# Nanobody designs against a bacterial Ig-like domain

The target is a bacterial Ig-like domain-containing protein from Bacillota.

Target sequence: MNDFEGVSMSVVEESISKTGVTVVIENDSEKEMEYGESYALEKKINGRWYKVPIILKGNHGFEAIAYTVPPSSAVEWKTSWNGLYGTLKNGEYRIVKDVMDFREAGDYDKYNLAAEFEINE

Starting nanobody, numbered sequentially along the chain: QVQLQESGGGLVQAGGSLRLSCAASGRTSSIFRVGWFRQAPGTEREFVAAIGWRRGNTYYADSVKGRFTISIDKAKNTVYLQMNSLKPEDTAVYYCAAELIIVDGEESDYWGQGTQVTVSS

Here is the predicted structure of the unmutated complex.
């Protein structure tokens, strides 16, 4: 989790809602990083992280779209989870997202980023 | 839409110190990084120092390392450049610049008006 030096993710505090957030992915490395639409939510309960249950029935997945974070830059990424997870209750959460150092087919590394936030409305 | 206002320039003797301020206003949550640049007459603008808005990571040009310190007061949305052991070759107009978080692939930056620093021998 948060396992690539110079690449981090944080939540835009004013964007926090029970149905979505905006995150900033900062890339302070010399490498171009890739990311897509996939993410997961976890809730902190008694000091431990648990997956937030998915409420969507049937097949579910994310669009196969790739975005980039240029070297020495930051990007904003916004998501609304009300269709996938519903309206969240108050609590401590984190959003988990993969980024990739893609060089060529069969030669890439995947890293996990996490950003914590609190819902207390 | 970010506005930057520099202050703190002036005339100082060699070996002296000055502190420049760069006050940011407007959509400051969009800022990724703030930097100082300088330009003397007849020369190209050159990088001096920069600081990450969220992470506080710092960068310095070789010509100022050990003499200049960049810092941020997030509560005041203000970036400072502490300039010590000033030399006549530090004489220049100093500009503050903000690089923004990339939104929808659009890169943006904003510049202040500049503040004159004159170092006499």
């Amino acid at each position: 989790m948060n396992d690539f030096e110079g690449v981090s993710m944080s939540v835009v505090e004013e964007s926090i809602s029970k149905t979505g957030v905006t995150v900033v992915i900062e890339n302070d490395s010399e490498k171009e990083m890739e990311y897509g639409e996939s993410y997961a939510l976890e809730k902190k309960i008694n000091g431990r992280w648990y997956k937030v249950p998915i409420i969507l029935k049937g097949n579910h997945g994310f669009e196969a779209i790739a975005y980039t974070v240029p070297p020495s830059s930051a990007v904003e990424w916004k998501t609304s989870w009300n269709g996938l997870y519903g309206t969240l209750k108050n609590g401590e959460y984190r959003i988990v997202k993969d980024v990739m150092d893609f060089r060529e087919a069969g030669d890439y590394d995947k890293y996990n980023l996490a950003a914590e936030f609190e819902i207390n409305e | 839409q970010v506005q930057l206002q520099e202050s703190g320039g002036g005339l100082v003797q060699a070996g002296g110190s000055l502190r420049l301020s760069c006050a940011a206003s407007g959509r400051t949550s969009s800022i990724f990084r703030v930097g100082w640049f300088r330009q003397a007459p007849g020369t190209e603008r050159e990088f001096v120092a920069a600081i990450g808005w969220r992470r506080g990571n710092t960068y310095y040009a070789d010509s100022v390392k050990g003499r200049f310190t960049i810092s941020i007061d997030k509560a005041k949305n203000t970036v400072y450049l502490q300039m010590n052991s000033l030399k006549p070759e530090d004489t220049a107009v100093y500009y503050c610049a903000a690089e923004l978080i990339i939104v929808d692939g659009e890169e943006s930056d904003y510049w202040g008006q500049g503040t004159q620093v004159t170092v006499s021998s």

All structures and binding outcomes here are computed predictions, not measurements.

## 1. Y59W, I102V

Placed in the starting design, Y59W and I102V seem highly unfavorable to predicted binding. Originally, binder Y59 in CDR2 grazes target D28, while I102 in CDR3 rests against target P70 and V75 and forms backbone hydrogen bonds with target A74 and E76. The variant has no reliable placement, so the cause is unclear. The starting design stays.

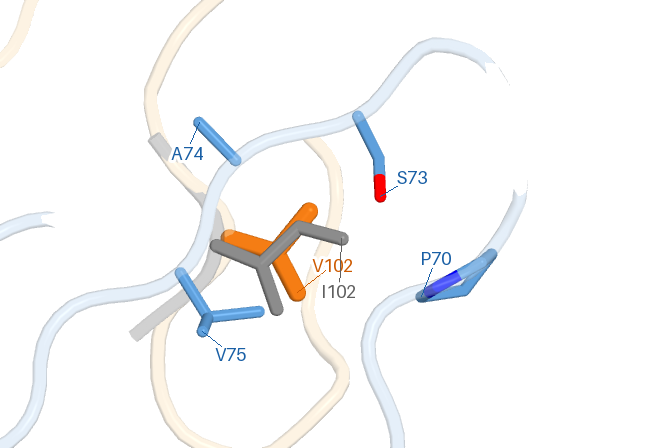
I102V near target P70, A74 and V75, with the old side chain gray, the new one orange and target residues blue. Here and below, any dashes link polar atoms that lie close in one sampled model; some don't hold up in repeat predictions, and the text doesn't count them.

## 2. S29K, F32L, R33I

With S29K, F32L and R33I, predicted affinity is far lower than at the start. In CDR1, binder F32 lies against target E26, S72, S73 and A74, and R33 hydrogen-bonds to the target S72 backbone. Leucine may cover that patch poorly, and isoleucine's side chain cannot hydrogen-bond.

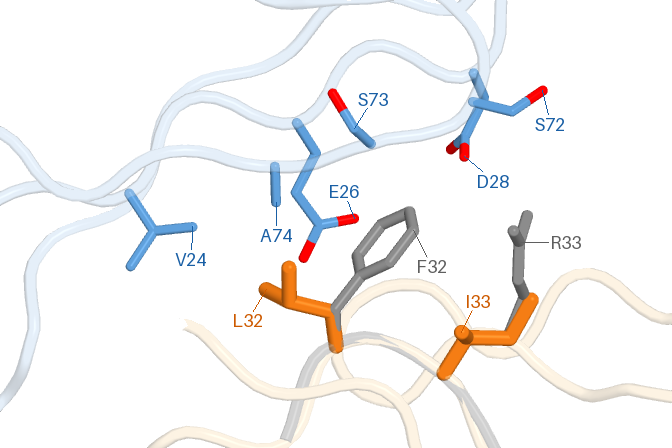
F32L and R33I overlaid on the earlier pose, near target E26 and S72–A74.

## 3. F32Y, R33T, I101L

For F32Y, R33T and I101L, computed affinity falls sharply from the start. Binder I101 originally contacts target V24 and A74–E76. Leucine's different branching or threonine's short reach could matter, but the modelled complex is too uncertain to tell.

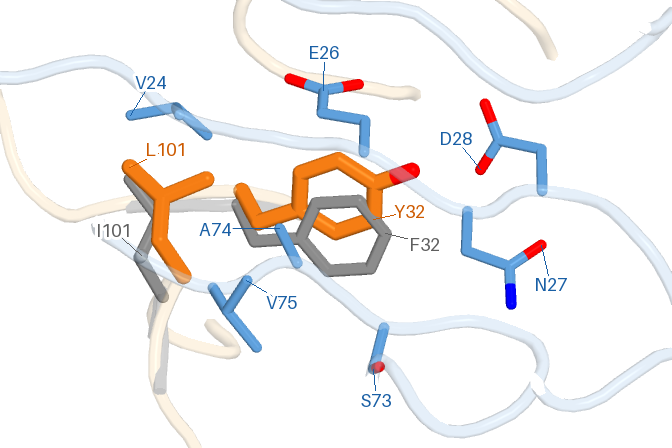
F32Y and I101L overlaid on the earlier pose, near target V24, E26, D28 and A74.

## 4. F32Y, Y59T

Put simply, F32Y and Y59T are predicted to make the nanobody stick more tightly. Binder Y32 keeps the ring's packing and adds hydrogen bonds to target D28 and the target S73 backbone, while T59 loses a marginal touch on D28. The added hydroxyl at position 32 plausibly suits this polar patch, though neither change is isolated. Both carry forward.

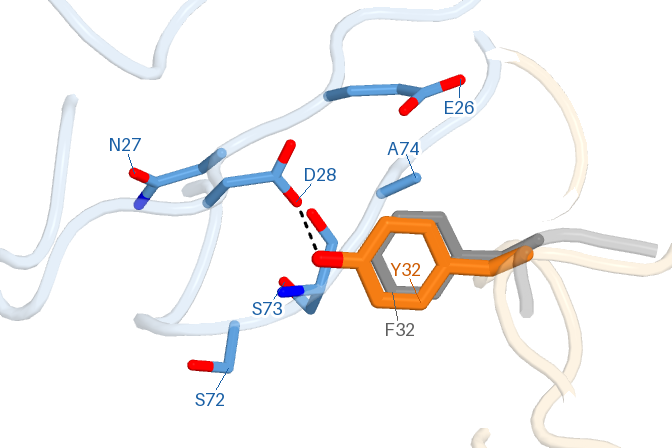
F32Y beside target E26, D28 and S73.

## 5. I101V, I102F, V103Y

Versus the best design so far, the I101V, I102F, V103Y variant is predicted to be a much weaker binder. These CDR3 positions previously follow the target's A74–E76 strand, with binder V103 against target E76. Aromatic bulk may disturb the backbone pairing, although no dependable structure shows this.

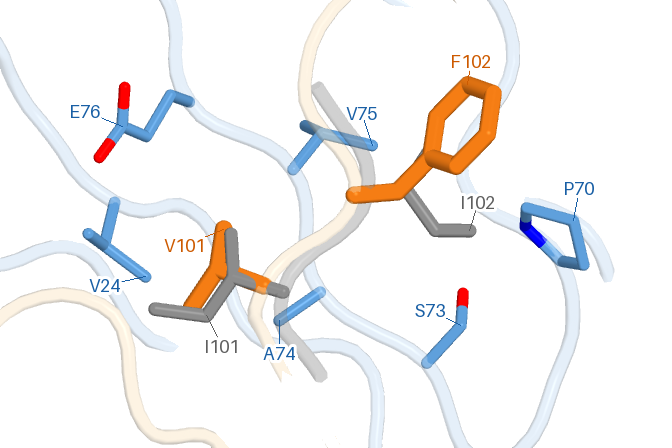
I101V and I102F near target V24, P70 and A74–E76.

## 6. Y32H, R33Y, N57K

The computed verdict on Y32H, R33Y and N57K is greatly reduced binding. In design 4, binder Y32 and N57 both hydrogen-bond to target D28, while R33 only brushes target S72. Histidine may be too short to replace tyrosine, and a lysine near the acidic D28 does not rescue the combination.

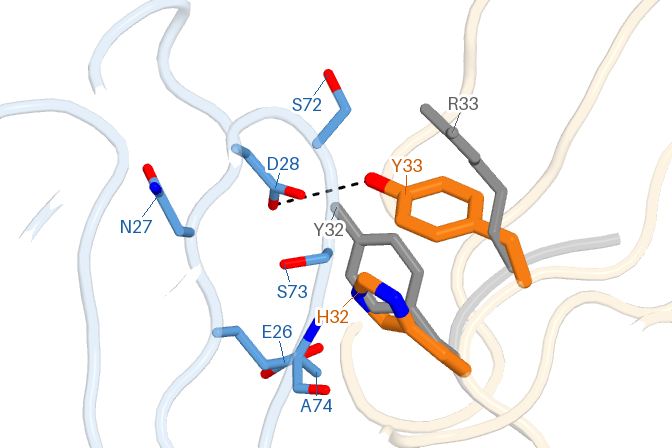
Y32H and R33Y near target E26, D28 and S72.

## 7. I101T, V103I

Added to design 4, I101T and V103I appear very unfavorable to modelled binding. Threonine brings a hydroxyl to where binder I101 meets the nonpolar target V24, A74 and V75, and I103 adds bulk by target E76. Either could be costly, but the new contacts are unresolved.

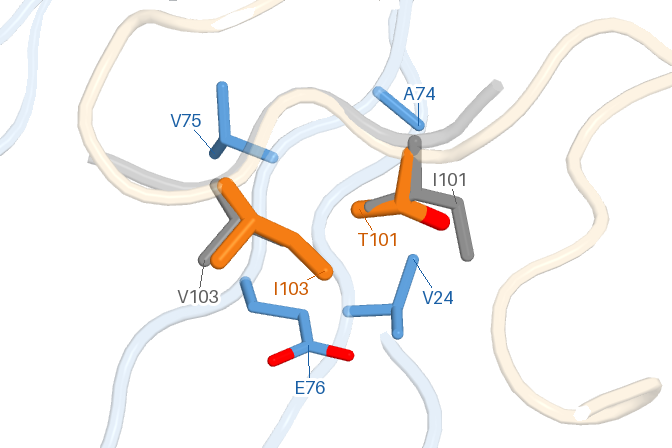
I101T and V103I beside target V24 and A74–E76.

## 8. R54L, R55Q, I102V

Variant R54L, R55Q, I102V has much lower predicted affinity than the best design so far. Beforehand, binder R54 leans on target E26 and R55 forms a salt bridge with target D28. Removing both positive charges may hurt beside these acids, though I102V could also contribute.

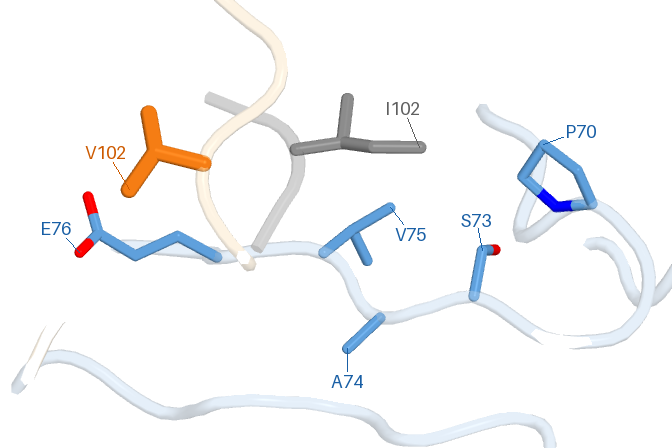
I102V overlaid on the earlier pose, near target P70 and V75.

## 9. R55Q, E99K, I101A

With R55Q, E99K and I101A, predicted affinity rises above design 4. Binder Q55 trades the salt bridge with target D28 for a hydrogen bond to target S8. Binder K99 hydrogen-bonds to the backbone of target S72, a residue E99 only grazes. The smaller A101 retains contact with just target A74 and V75.

Elsewhere, binder S29 and S30 gain hydrogen bonds to target E14 and E76, respectively, and R54 gains a salt bridge with target E26. The loops may settle differently, with no single change clearly responsible. All three carry forward.

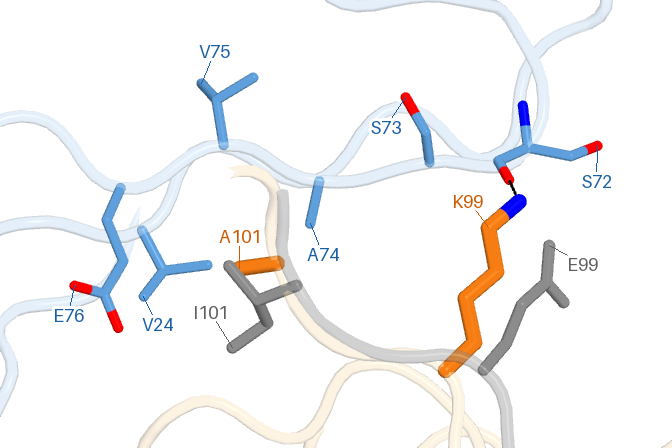
I101A and E99K near target V24, S72, A74 and V75.

## 10. R27H, S29N, S30N

In short, R27H, S29N and S30N are expected to loosen binding greatly. In design 9, binder R27 forms a salt bridge with target E76, and the serines bond to target E14 and E76. Mostly neutral histidine would probably lose the bridge, and asparagines may not fit the serines' geometry.

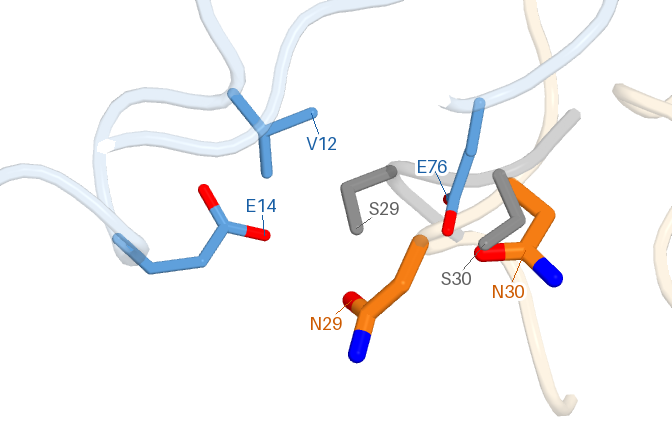
S29N and S30N near target V12, E14 and E76.

## 11. S29T, Y32H

Against design 9, the S29T, Y32H variant is modelled as by far the weaker binder. Threonine keeps a hydroxyl that could serve target E14, whereas histidine may fall short of target D28. Without a trustworthy placement, neither effect is established.

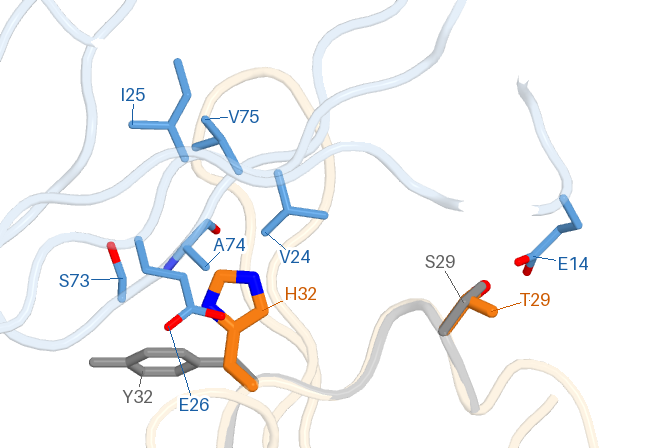
Y32H and S29T overlaid on the earlier pose, near target E14, E26 and S73.

## 12. S30R, Y32F

For S30R and Y32F, the predicted verdict is reduced binding. Binder R30 replaces a hydrogen bond to target E76 with a salt bridge, while F32 keeps the ring's packing but loses its hydrogen bond to target D28. Binder R33 also gains a salt bridge to target D28, and N57 and R54 gain hydrogen bonds to target D28 and S10, respectively.

These added bonds do not yield a better design. The missing hydroxyl may matter, consistent with design 4, but arginine could carry its own cost. Design 9 stays.

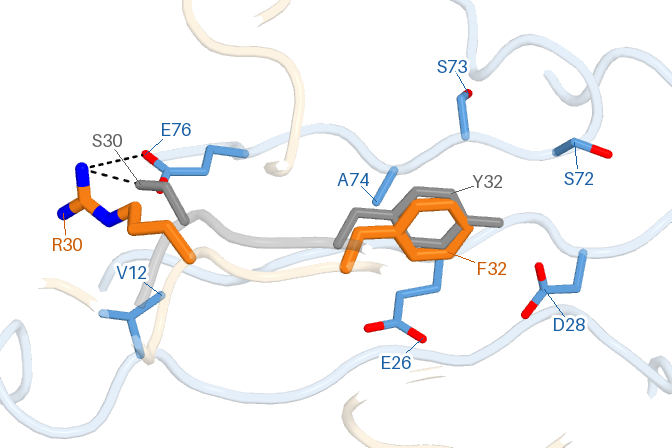
Y32F and S30R near target E26, D28 and E76.

## 13. Y32F, K99S, I102G

It seems that Y32F, K99S and I102G strongly disfavor predicted binding. They remove the hydroxyl facing target D28, the lysine reaching target S72 and the side chain against target P70 and V75. Glycine may also loosen the CDR3 backbone pairing.

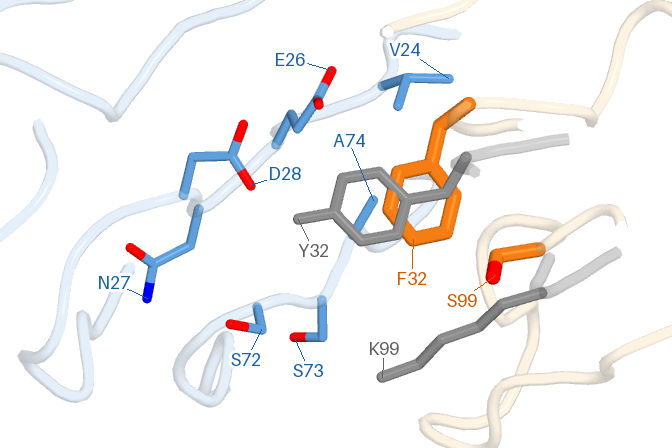
Y32F and K99S near target D28, S72 and S73.

## 14. Y32N, R54W, I102Q

Computed affinity with Y32N, R54W and I102Q is far below that of design 9. The binder gives up its ring over target S72–A74, its charge pairing with target E26 and its nonpolar side chain at target P70 and V75. Any of these losses could contribute.

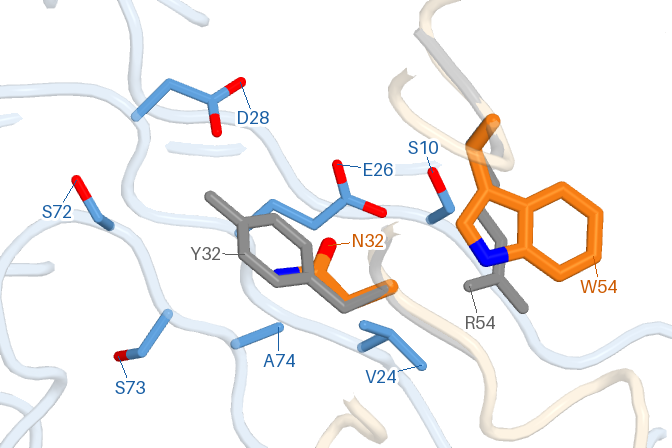
Y32N and R54W overlaid on the earlier pose, near target V24, E26 and D28.

## 15. S30Q, Q55M, A101G

For S30Q, Q55M and A101G, expected affinity drops steeply from the best design so far. Methionine is poorly suited to binder Q55's hydrogen bond with target S8, glycine lacks the methyl facing target A74 and V75, and glutamine may overshoot target E76. No reliable complex separates these possibilities.

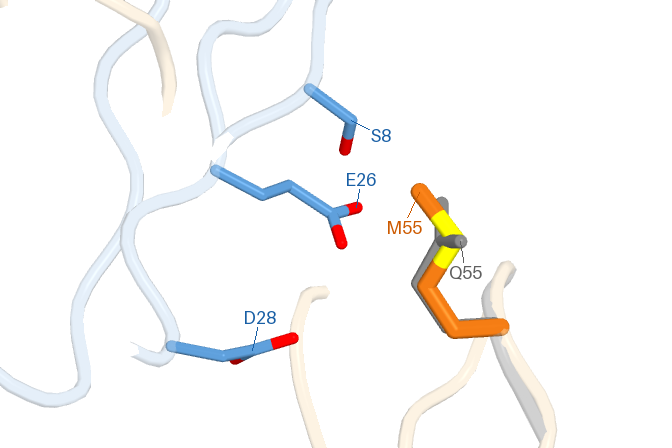
Q55M overlaid on the earlier pose, near target S8, E26 and D28.

## 16. R27H, Y32L, V103Y

Put simply, R27H, Y32L and V103Y make the predicted grip much looser than in design 9. Binder R27 and V103 both contact target E76, so charge and shape change there together. Leucine also lacks the ring and hydroxyl that Y32 presents to target E26 and D28.

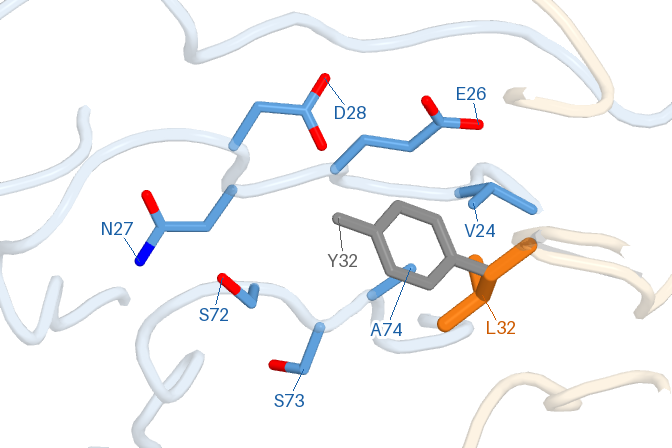
Y32L overlaid on the earlier pose, near target E26, D28 and S72–A74.

## 17. S30G, R33K, N57I

Versus design 9, the S30G, R33K, N57I variant is predicted to be the stronger binder. Binder G30 gives up the hydrogen bond to target E76, and K33, like R33, has no lasting target contact. Binder I57 sits against target D28, which N57 only skims in design 9. That packing may help, but the contacts do not fully explain the gain. All three changes carry forward.

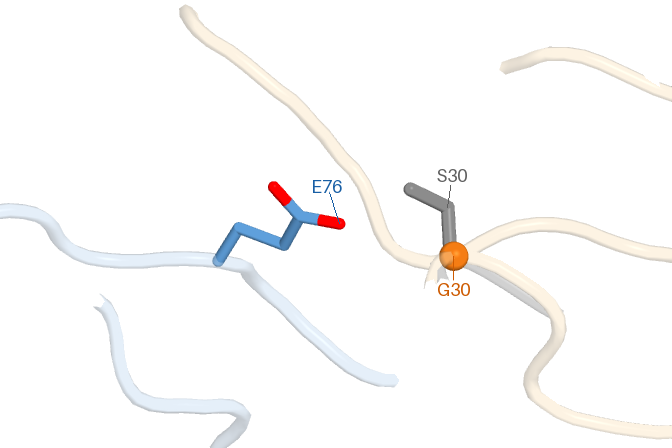
S30G beside target E76.

## 18. Y32G, I57T

The modelled verdict on Y32G and I57T is greatly reduced binding relative to design 17. Glycine removes the side chain that covers target E26 and S72–A74 and bonds to target D28 and S73. That probably leaves a gap, and T57 may fit target D28 less well. Neither change is kept.

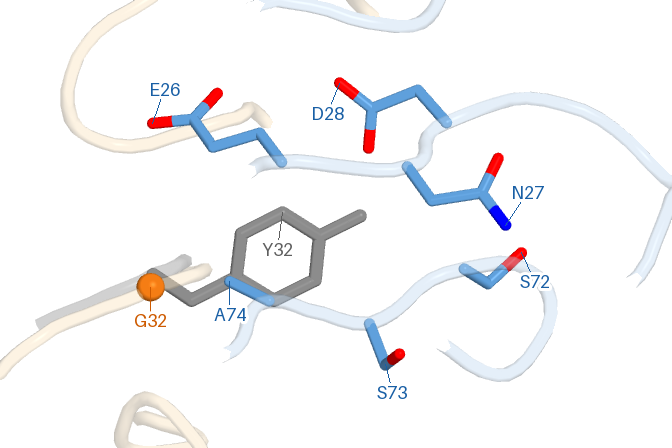
Y32G near target E26, D28 and S72–A74.

## Final design

Design 17 is the best overall, with far better predicted binding than the start and a confidently modelled interface. It carries S30G, F32Y, R33K, R55Q, N57I, Y59T, E99K and I101A.

Final sequence: QVQLQESGGGLVQAGGSLRLSCAASGRTSGIYKVGWFRQAPGTEREFVAAIGWRQGITTYADSVKGRFTISIDKAKNTVYLQMNSLKPEDTAVYYCAAKLAIVDGEESDYWGQGTQVTVSS

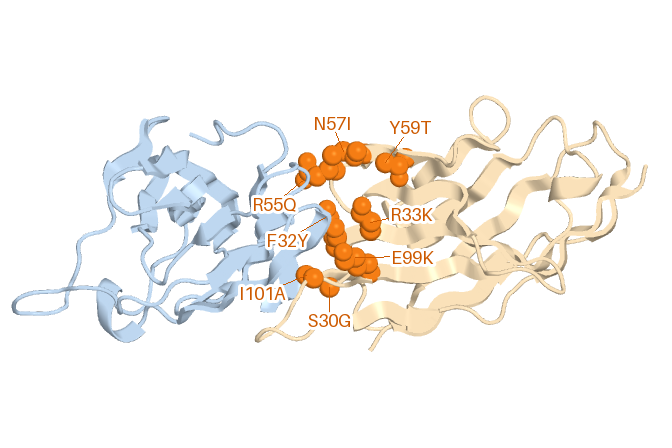
The final complex, with the target pale blue, the binder pale orange and side chains that differ from the start as orange spheres.

## What this target wants

Because changes always come in groups, preferences at single positions are inferences. The predictions favor tyrosine at binder position 32, covering target E26 and S72–A74 and hydrogen-bonding to target D28. In CDR3, they favor nonpolar A101, I102 and V103 along the target's A74–E76 strand, with I102 pairing through its backbone and K99 reaching target S72.

Around this core, they favor positive binder R27 and R54 opposite target E76 and E26, polar S29 and Q55 for target E14 and S8, and I57 against target D28. Side-chain bonds to the target from binder positions 30 and 33 appear dispensable.

The predictions argue against replacing binder Y32 or I102, placing aromatics at 102 or 103, or removing the charge at 27 or 54, since every design that does so fares worse.